Interviewer: The target is an LRAT domain-containing protein from Myotis lucifugus, possibly just one domain of it: LTFLAVFLQFRGEPNPGDLIEISRIGPSHWALYVGDGYVIHLAPPDEFPGAGSSSMSSVLSPRGKVKRELLSDVVGGCSYRINNHLDLEYSPLPVNKIIRSAEEMVGKEMEYGILNRKREHFVNDLRYGKANSRK

The starting binder is a nanobody, numbered sequentially along its chain: QVQLQESGGGLVQAGGSLRLSCAASGSISSGAPRGWYRQAPGKQRELVAHSRRDREARYADSVKGRFTISRDNAKNTVYLQMNSLKPEDTAVYYCNATGEKNEVYLMFYWGQGTQVTVSS

A model of the two together, with the target as the first chain:
Amino acid sequence: LTFLAVFLQFRGEPNPGDLIEISRIGPSHWALYVGDGYVIHLAPPDEFPGAGSSSMSSVLSPRGKVKRELLSDVVGGCSYRINNHLDLEYSPLPVNKIIRSAEEMVGKEMEYGILNRKREHFVNDLRYGKANSRK
Amino acid sequence: QVQLQESGGGLVQAGGSLRLSCAASGSISSGAPRGWYRQAPGKQRELVAHSRRDREARYADSVKGRFTISRDNAKNTVYLQMNSLKPEDTAVYYCNATGEKNEVYLMFYWGQGTQVTVSS
Repeated sequence: LTFLAVFLQFRGEPNPGDLIEISRIGPSHWALYVGDGYVIHLAPPDEFPGAGSSSMSSVLSPRGKVKRELLSDVVGGCSYRINNHLDLEYSPLPVNKIIRSAEEMVGKEMEYGILNRKREHFVNDLRYGKANSRK
Repeated sequence: QVQLQESGGGLVQAGGSLRLSCAASGSISSGAPRGWYRQAPGKQRELVAHSRRDREARYADSVKGRFTISRDNAKNTVYLQMNSLKPEDTAVYYCNATGEKNEVYLMFYWGQGTQVTVSS
């Protein structure tokens, strides 16, 4: 147990292209590491729906935004790990393509998915490509 | 439990120097990543300098050549030497460390921050 924990401790600094799993109550939050302490992730909406909104669809399907933020800010007081476990099943894209695709997504909006796997699917699509990650 | 304690902040004239210190206590690996971040009023927190075990330090472009991060692993302390200070360096500076929560997971620990004010 102690030897395993020591091995896992030394993987504390991710490499660009790595997937970060952040422990939350309910489904984990996921982010893609892009270097220099930053991640790209599907972030929660800036304001929850219903405040001044006239759209029923925005209340029922809240939209998140893809943001580039400090890993330490996204993690906050939660715990996290590097988790590229789908490497056992799929080949990751070249790192430069992963990063370029992630950067191109910054600012776009999509369904956030409080209780589903949209956030995980987002980062999996970046690392492995959509055709490979949707299983 | 891990605690970080910053010191060395203060008021300094433009062109001056300050040295920030951040001592860590509790169970944290001496080789764990450490960093300095800053937040100016009305702005988002940004990375200033980042150090990992025996690897080249990384710096924000705005501070390269002026700031140097260093560490004393025996004292579990990280330093930020800030030279040629400019008014735009005025901010609360935060120390950060990566540590183990348990045998599998990691987490970040933050200090309370120390104010650096650079007058013109």

Where do they meet?

Designer: At a site combining the target's loop around G12 and E13, its strand at Y80 and R81, and its helix around L71 to V75. The nanobody's CDR3 lies against all three, with L106 hydrogen-bonding backbone to backbone with target Y80. Binder R45, R52 and R58 form salt bridges with target D73, E13 and D36, respectively. Every structure and outcome here is a computed prediction, and none is an experimental measurement.

Interviewer: What happens with R52Y in CDR2 and M107R in CDR3?

Designer: The pair is computed to be favorable and becomes the current lead. Y52 gives up the salt bridge to target E13 but still rests against it, while binder position 107 only grazes the target near C78 and Y80, before and after. These contacts don't explain the gain, and neither mutation can take sole credit.

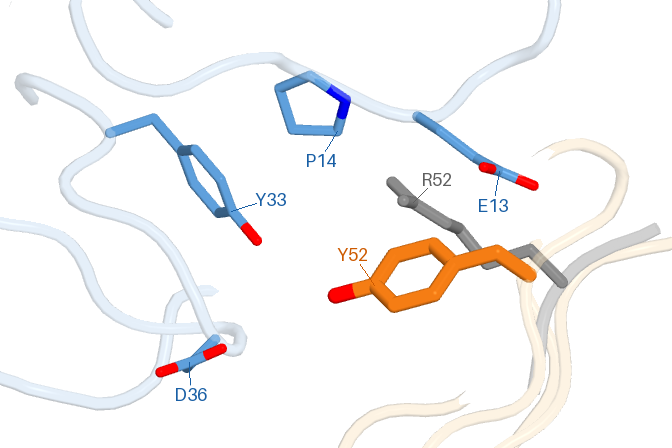
R52Y near target E13, P14, Y33 and D36, with the old side chain gray, the new one orange and target residues blue. In every panel, a dashed line is a polar contact in that particular model; some don't hold up in repeat predictions, and the text doesn't count them.

Interviewer: And Y52G with F108W, in CDR3?

Designer: That variant is computed to be strongly unfavorable, with no reliable placement on the target. Glycine removes the ring that met target E13, and tryptophan enlarges the one nestled among target L71, S72, V75 and Y80. Lost packing or crowding could be responsible.

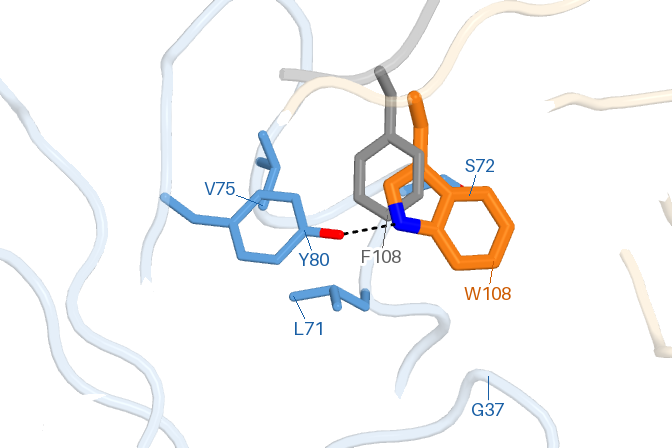
F108W beside target G37, L71, S72, V75 and Y80.

Interviewer: What about T98L alone, in CDR3?

Designer: It is computed to be unfavorable. The threonine only brushes target G12 and Y80. Leucine offers more nonpolar surface, but the modelled complex is too uncertain to show why that fails here.

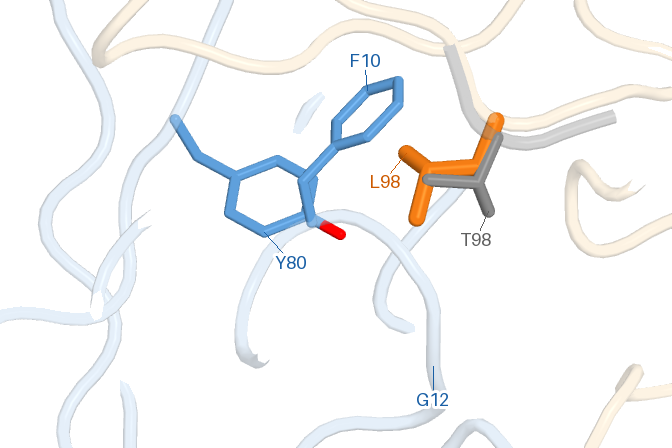
T98L with target F10, G12 and Y80.

Interviewer: How does L106Y fare?

Designer: It is computed to be highly favorable and gives the new current lead. Tyrosine keeps leucine's backbone hydrogen bond to target Y80 and its packing on G12 and Y80, and also reaches target F10 and R11. Binder T98 now meets F10, and binder Y105 gains a hydrogen bond to target R81. The broader ring probably helps by bridging the target's loop and strand.

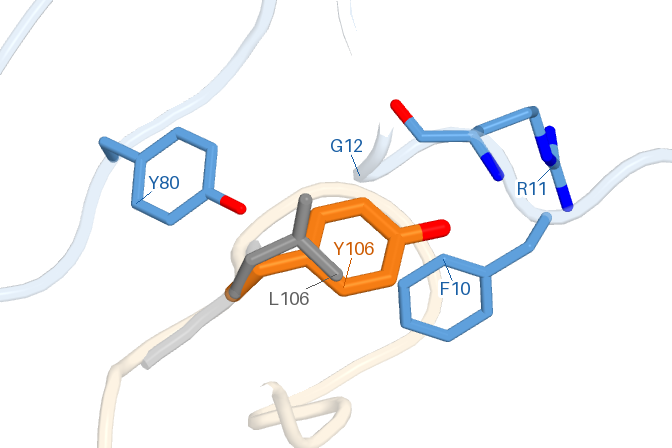
L106Y among target F10, R11, G12 and Y80.

Interviewer: Suppose Y105I is combined with F108W.

Designer: The computed effect is very unfavorable, and the binding arrangement becomes uncertain. Binder Y105 lay along target S79, Y80 and R81, and isoleucine has no side-chain group to hydrogen-bond with R81. Tryptophan may also crowd the target helix, but its share can't be separated out.

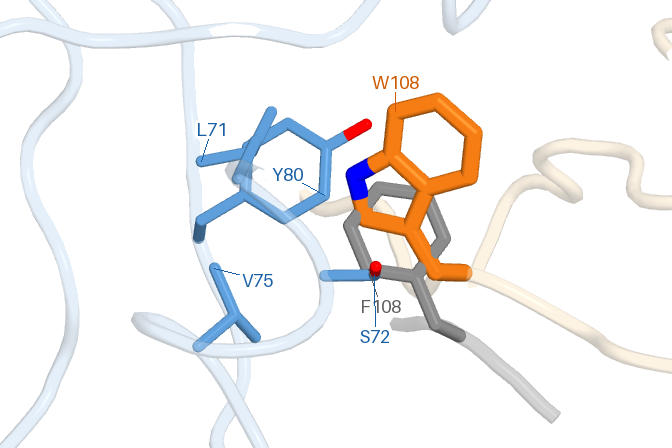
F108W next to target L71, S72, V75 and Y80.

Interviewer: What do R53S, in CDR2, and F108Y do?

Designer: Together they are computed to be unfavorable. Binder R53 made glancing contact with target F10, and serine holds no lasting contact. Y108 meets the same target residues as phenylalanine. Its hydroxyl may suit that largely nonpolar patch poorly, though the contacts don't settle the cause.

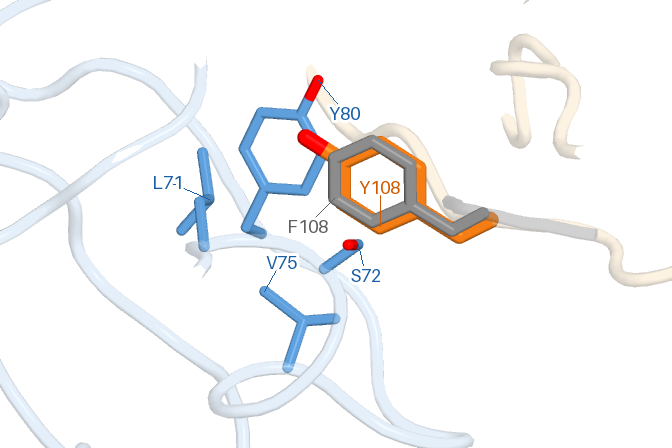
F108Y with target L71, S72, V75 and Y80.

Interviewer: Take P33V, in CDR1, with Y52N.

Designer: This combination is computed to be unfavorable. Proline touches target F10 and E13, whereas valine keeps only E13. N52 replaces ring packing on E13 with a hydrogen bond, which apparently doesn't repay the surface lost across the two positions.

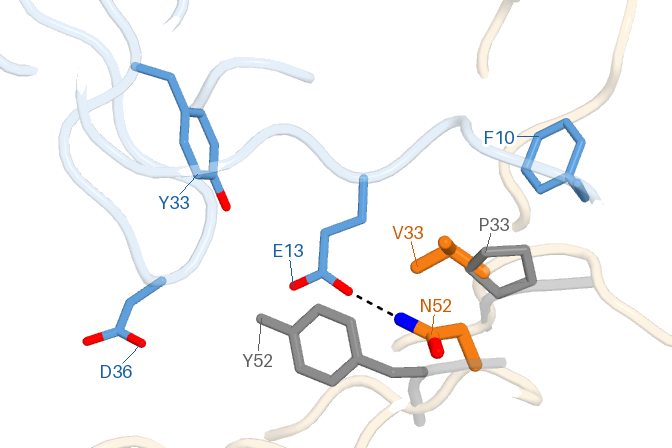
P33V and Y52N near target F10, E13, Y33 and D36.

Interviewer: What does Y106N bring?

Designer: A change computed to be sharply unfavorable, with no trustworthy docked structure. Asparagine could still offer the backbone hydrogen bond to target Y80, but it is small and polar. With tyrosine ahead of leucine too, this position seems to reward broad packing across target F10, R11, G12 and Y80.

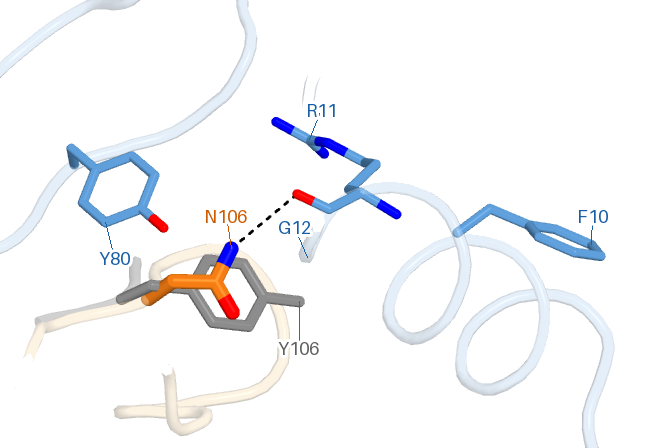
Y106N amid target F10, R11, G12 and Y80.

Interviewer: And V104Y, in CDR3, alongside F108Q?

Designer: They are computed to be markedly unfavorable. Valine sat against target R81, while tyrosine only skims Y80 and R81. Q108 hydrogen-bonds to target Y80 and keeps S72 and V75, but loses L71. Binder R107 picks up target S79, yet the weakened nonpolar packing plausibly matters more.

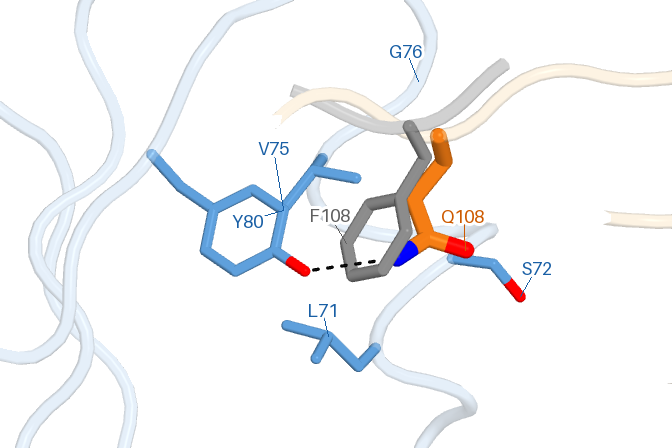
F108Q beside target L71, S72, V75, G76 and Y80.

Interviewer: How about P33L with R58D, in CDR2?

Designer: That is computed to be heavily unfavorable. Aspartate turns the salt bridge with target D36 into a meeting of negative charges, and L33 loses proline's hold on target F10 and E13. Binder T98 and Y106 also leave F10, and Y105 loses its hydrogen bond to target R81. A new salt bridge from binder R34 to E13 doesn't appear to offset the likely repulsion and lost packing.

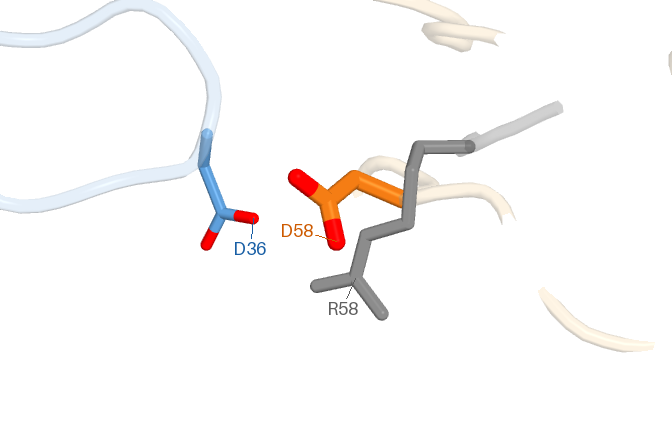
R58D and target D36.

Interviewer: What comes of T98L with V104N?

Designer: The variant is computed to be strongly favorable and takes over as the current lead. Threonine met only target F10, whereas leucine packs against F10, G12, E13 and Y80. N104 swaps packing on target R81 for a hydrogen bond to R11. Binder L47 gains target Y38 and binder R53 bonds to the backbone of target L8, although Y105 leaves target S79 and Y80.

T98L was unfavorable earlier, without Y106 or N104. Its value may depend on those neighbors, or V104N may supply the gain.

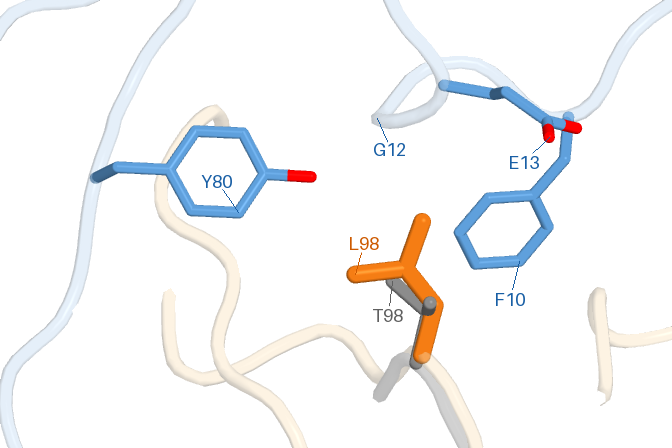
T98L among target F10, G12, E13 and Y80.

Interviewer: What is the result of P33T plus N104Q?

Designer: It is computed to be unfavorable by a wide margin. T33 hydrogen-bonds to target E13 but gives up proline's packing on F10 and E13. The longer glutamine bonds to target R81 instead of R11. In the framework, R45 stops packing on target L70, and L47 loses target D36 and its backbone hydrogen bond to Y38, which suggests the nanobody shifts.

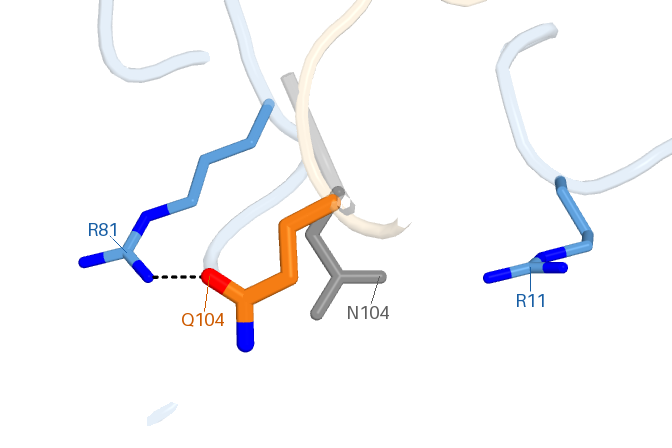
N104Q with target R11 and R81.

Interviewer: And P33L paired with R58N?

Designer: The pair is computed to be very unfavorable. Asparagine keeps a hydrogen bond to target D36 but lacks the complementary charge. L33 again has no stable contact, and binder R34 again pairs with target E13. Binder R53, D54 and L98 lose their links to target L8, Q9 and F10, respectively. Both P33L variants loosen the grip on that loop, but both also remove R58, so the blame stays unresolved.

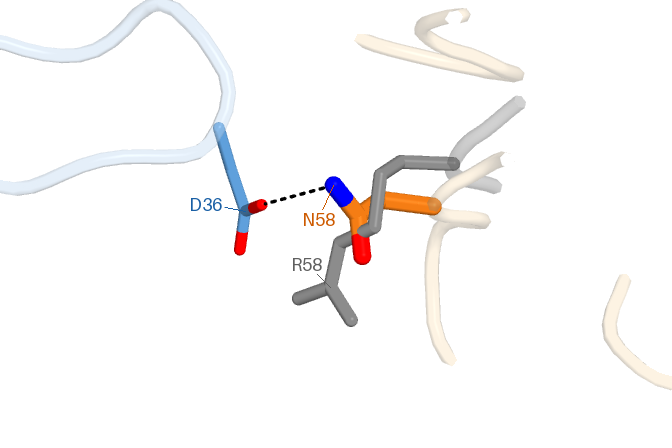
R58N and target D36.

Interviewer: What about L98F and E100M, both in CDR3?

Designer: They are computed to be deeply unfavorable, leaving no dependable model of the complex. Phenylalanine may be too bulky for leucine's place among target F10, G12, E13 and Y80. Binder E100 scarcely reached F10, but losing its charge could also matter.

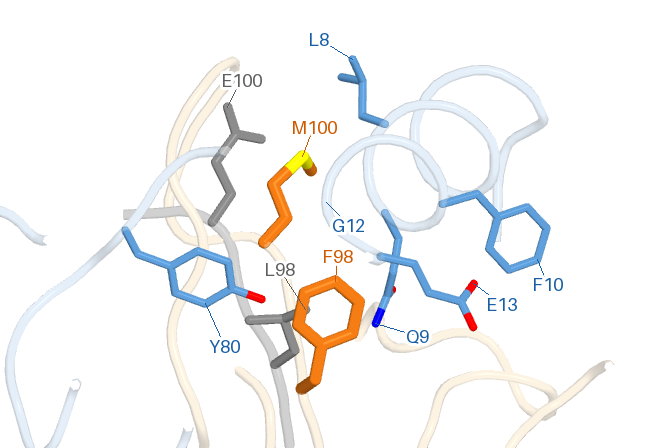
L98F and E100M near target L8, Q9, F10, G12, E13 and Y80.

Interviewer: How do D54G, in CDR2, and Y105V turn out?

Designer: Their joint effect is computed to be unfavorable. Glycine removes a negative charge near target E13, but forfeits packing on target Q9 and only grazes A5. V105 still touches target R81 without tyrosine's hydrogen bond, and binder H50 loses its bond to E13. Those losses may outweigh any relief from repulsion.

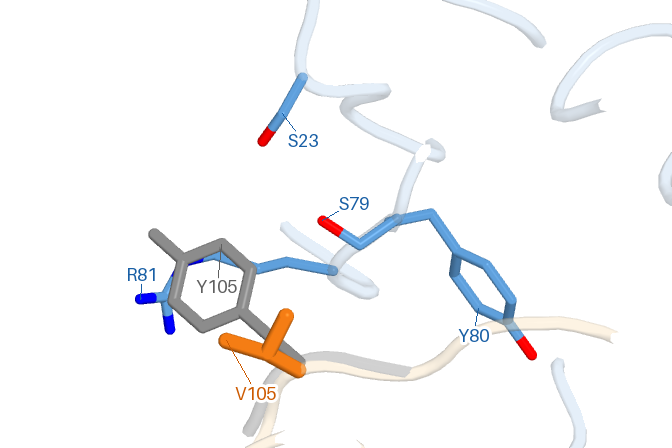
Y105V beside target S23, S79, Y80 and R81.

Interviewer: Which design comes out best overall?

Designer: The one carrying R52Y, T98L, V104N, L106Y and M107R. It is computed to be far more favorable than the start, with a confidently predicted interface. Its sequence is: QVQLQESGGGLVQAGGSLRLSCAASGSISSGAPRGWYRQAPGKQRELVAHSYRDREARYADSVKGRFTISRDNAKNTVYLQMNSLKPEDTAVYYCNALGEKNENYYRFYWGQGTQVTVSS

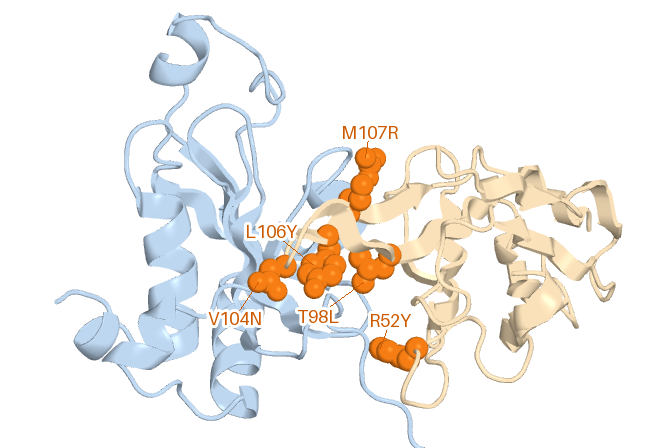
The final complex, with the target pale blue, the binder pale orange and side chains that differ from the start as orange spheres.

Interviewer: So what does this target want from a binder?

Designer: The predictions favor a CDR3 that spans the target's F10 to E13 loop and its Y80 strand. The clearest evidence is for tyrosine at binder 106, combining broad packing with a backbone bond to Y80. With it, they favor L98 and N104 as a pair, a mid-sized nonpolar side chain on the loop and a short amide reaching target R11.

On evidence from paired mutations, they also favor keeping binder F108 against the target helix, Y105 on target R81, P33 on target F10 and E13, Y52 on E13, and a positive R58 opposite target D36. Binder H50, R53 and D54 add contacts along the loop, while framework Y37, R45, L47 and W110 cover target D36, Y38, L70, S72 and D73.

The predictions argue against a small polar residue at 106 and, less directly, against an acid facing target D36, extra bulk at 98 or 108, and replacing P33. Variants that trade nonpolar or aromatic packing for a hydrogen bond mostly fare worse, the one carrying V104N being the exception.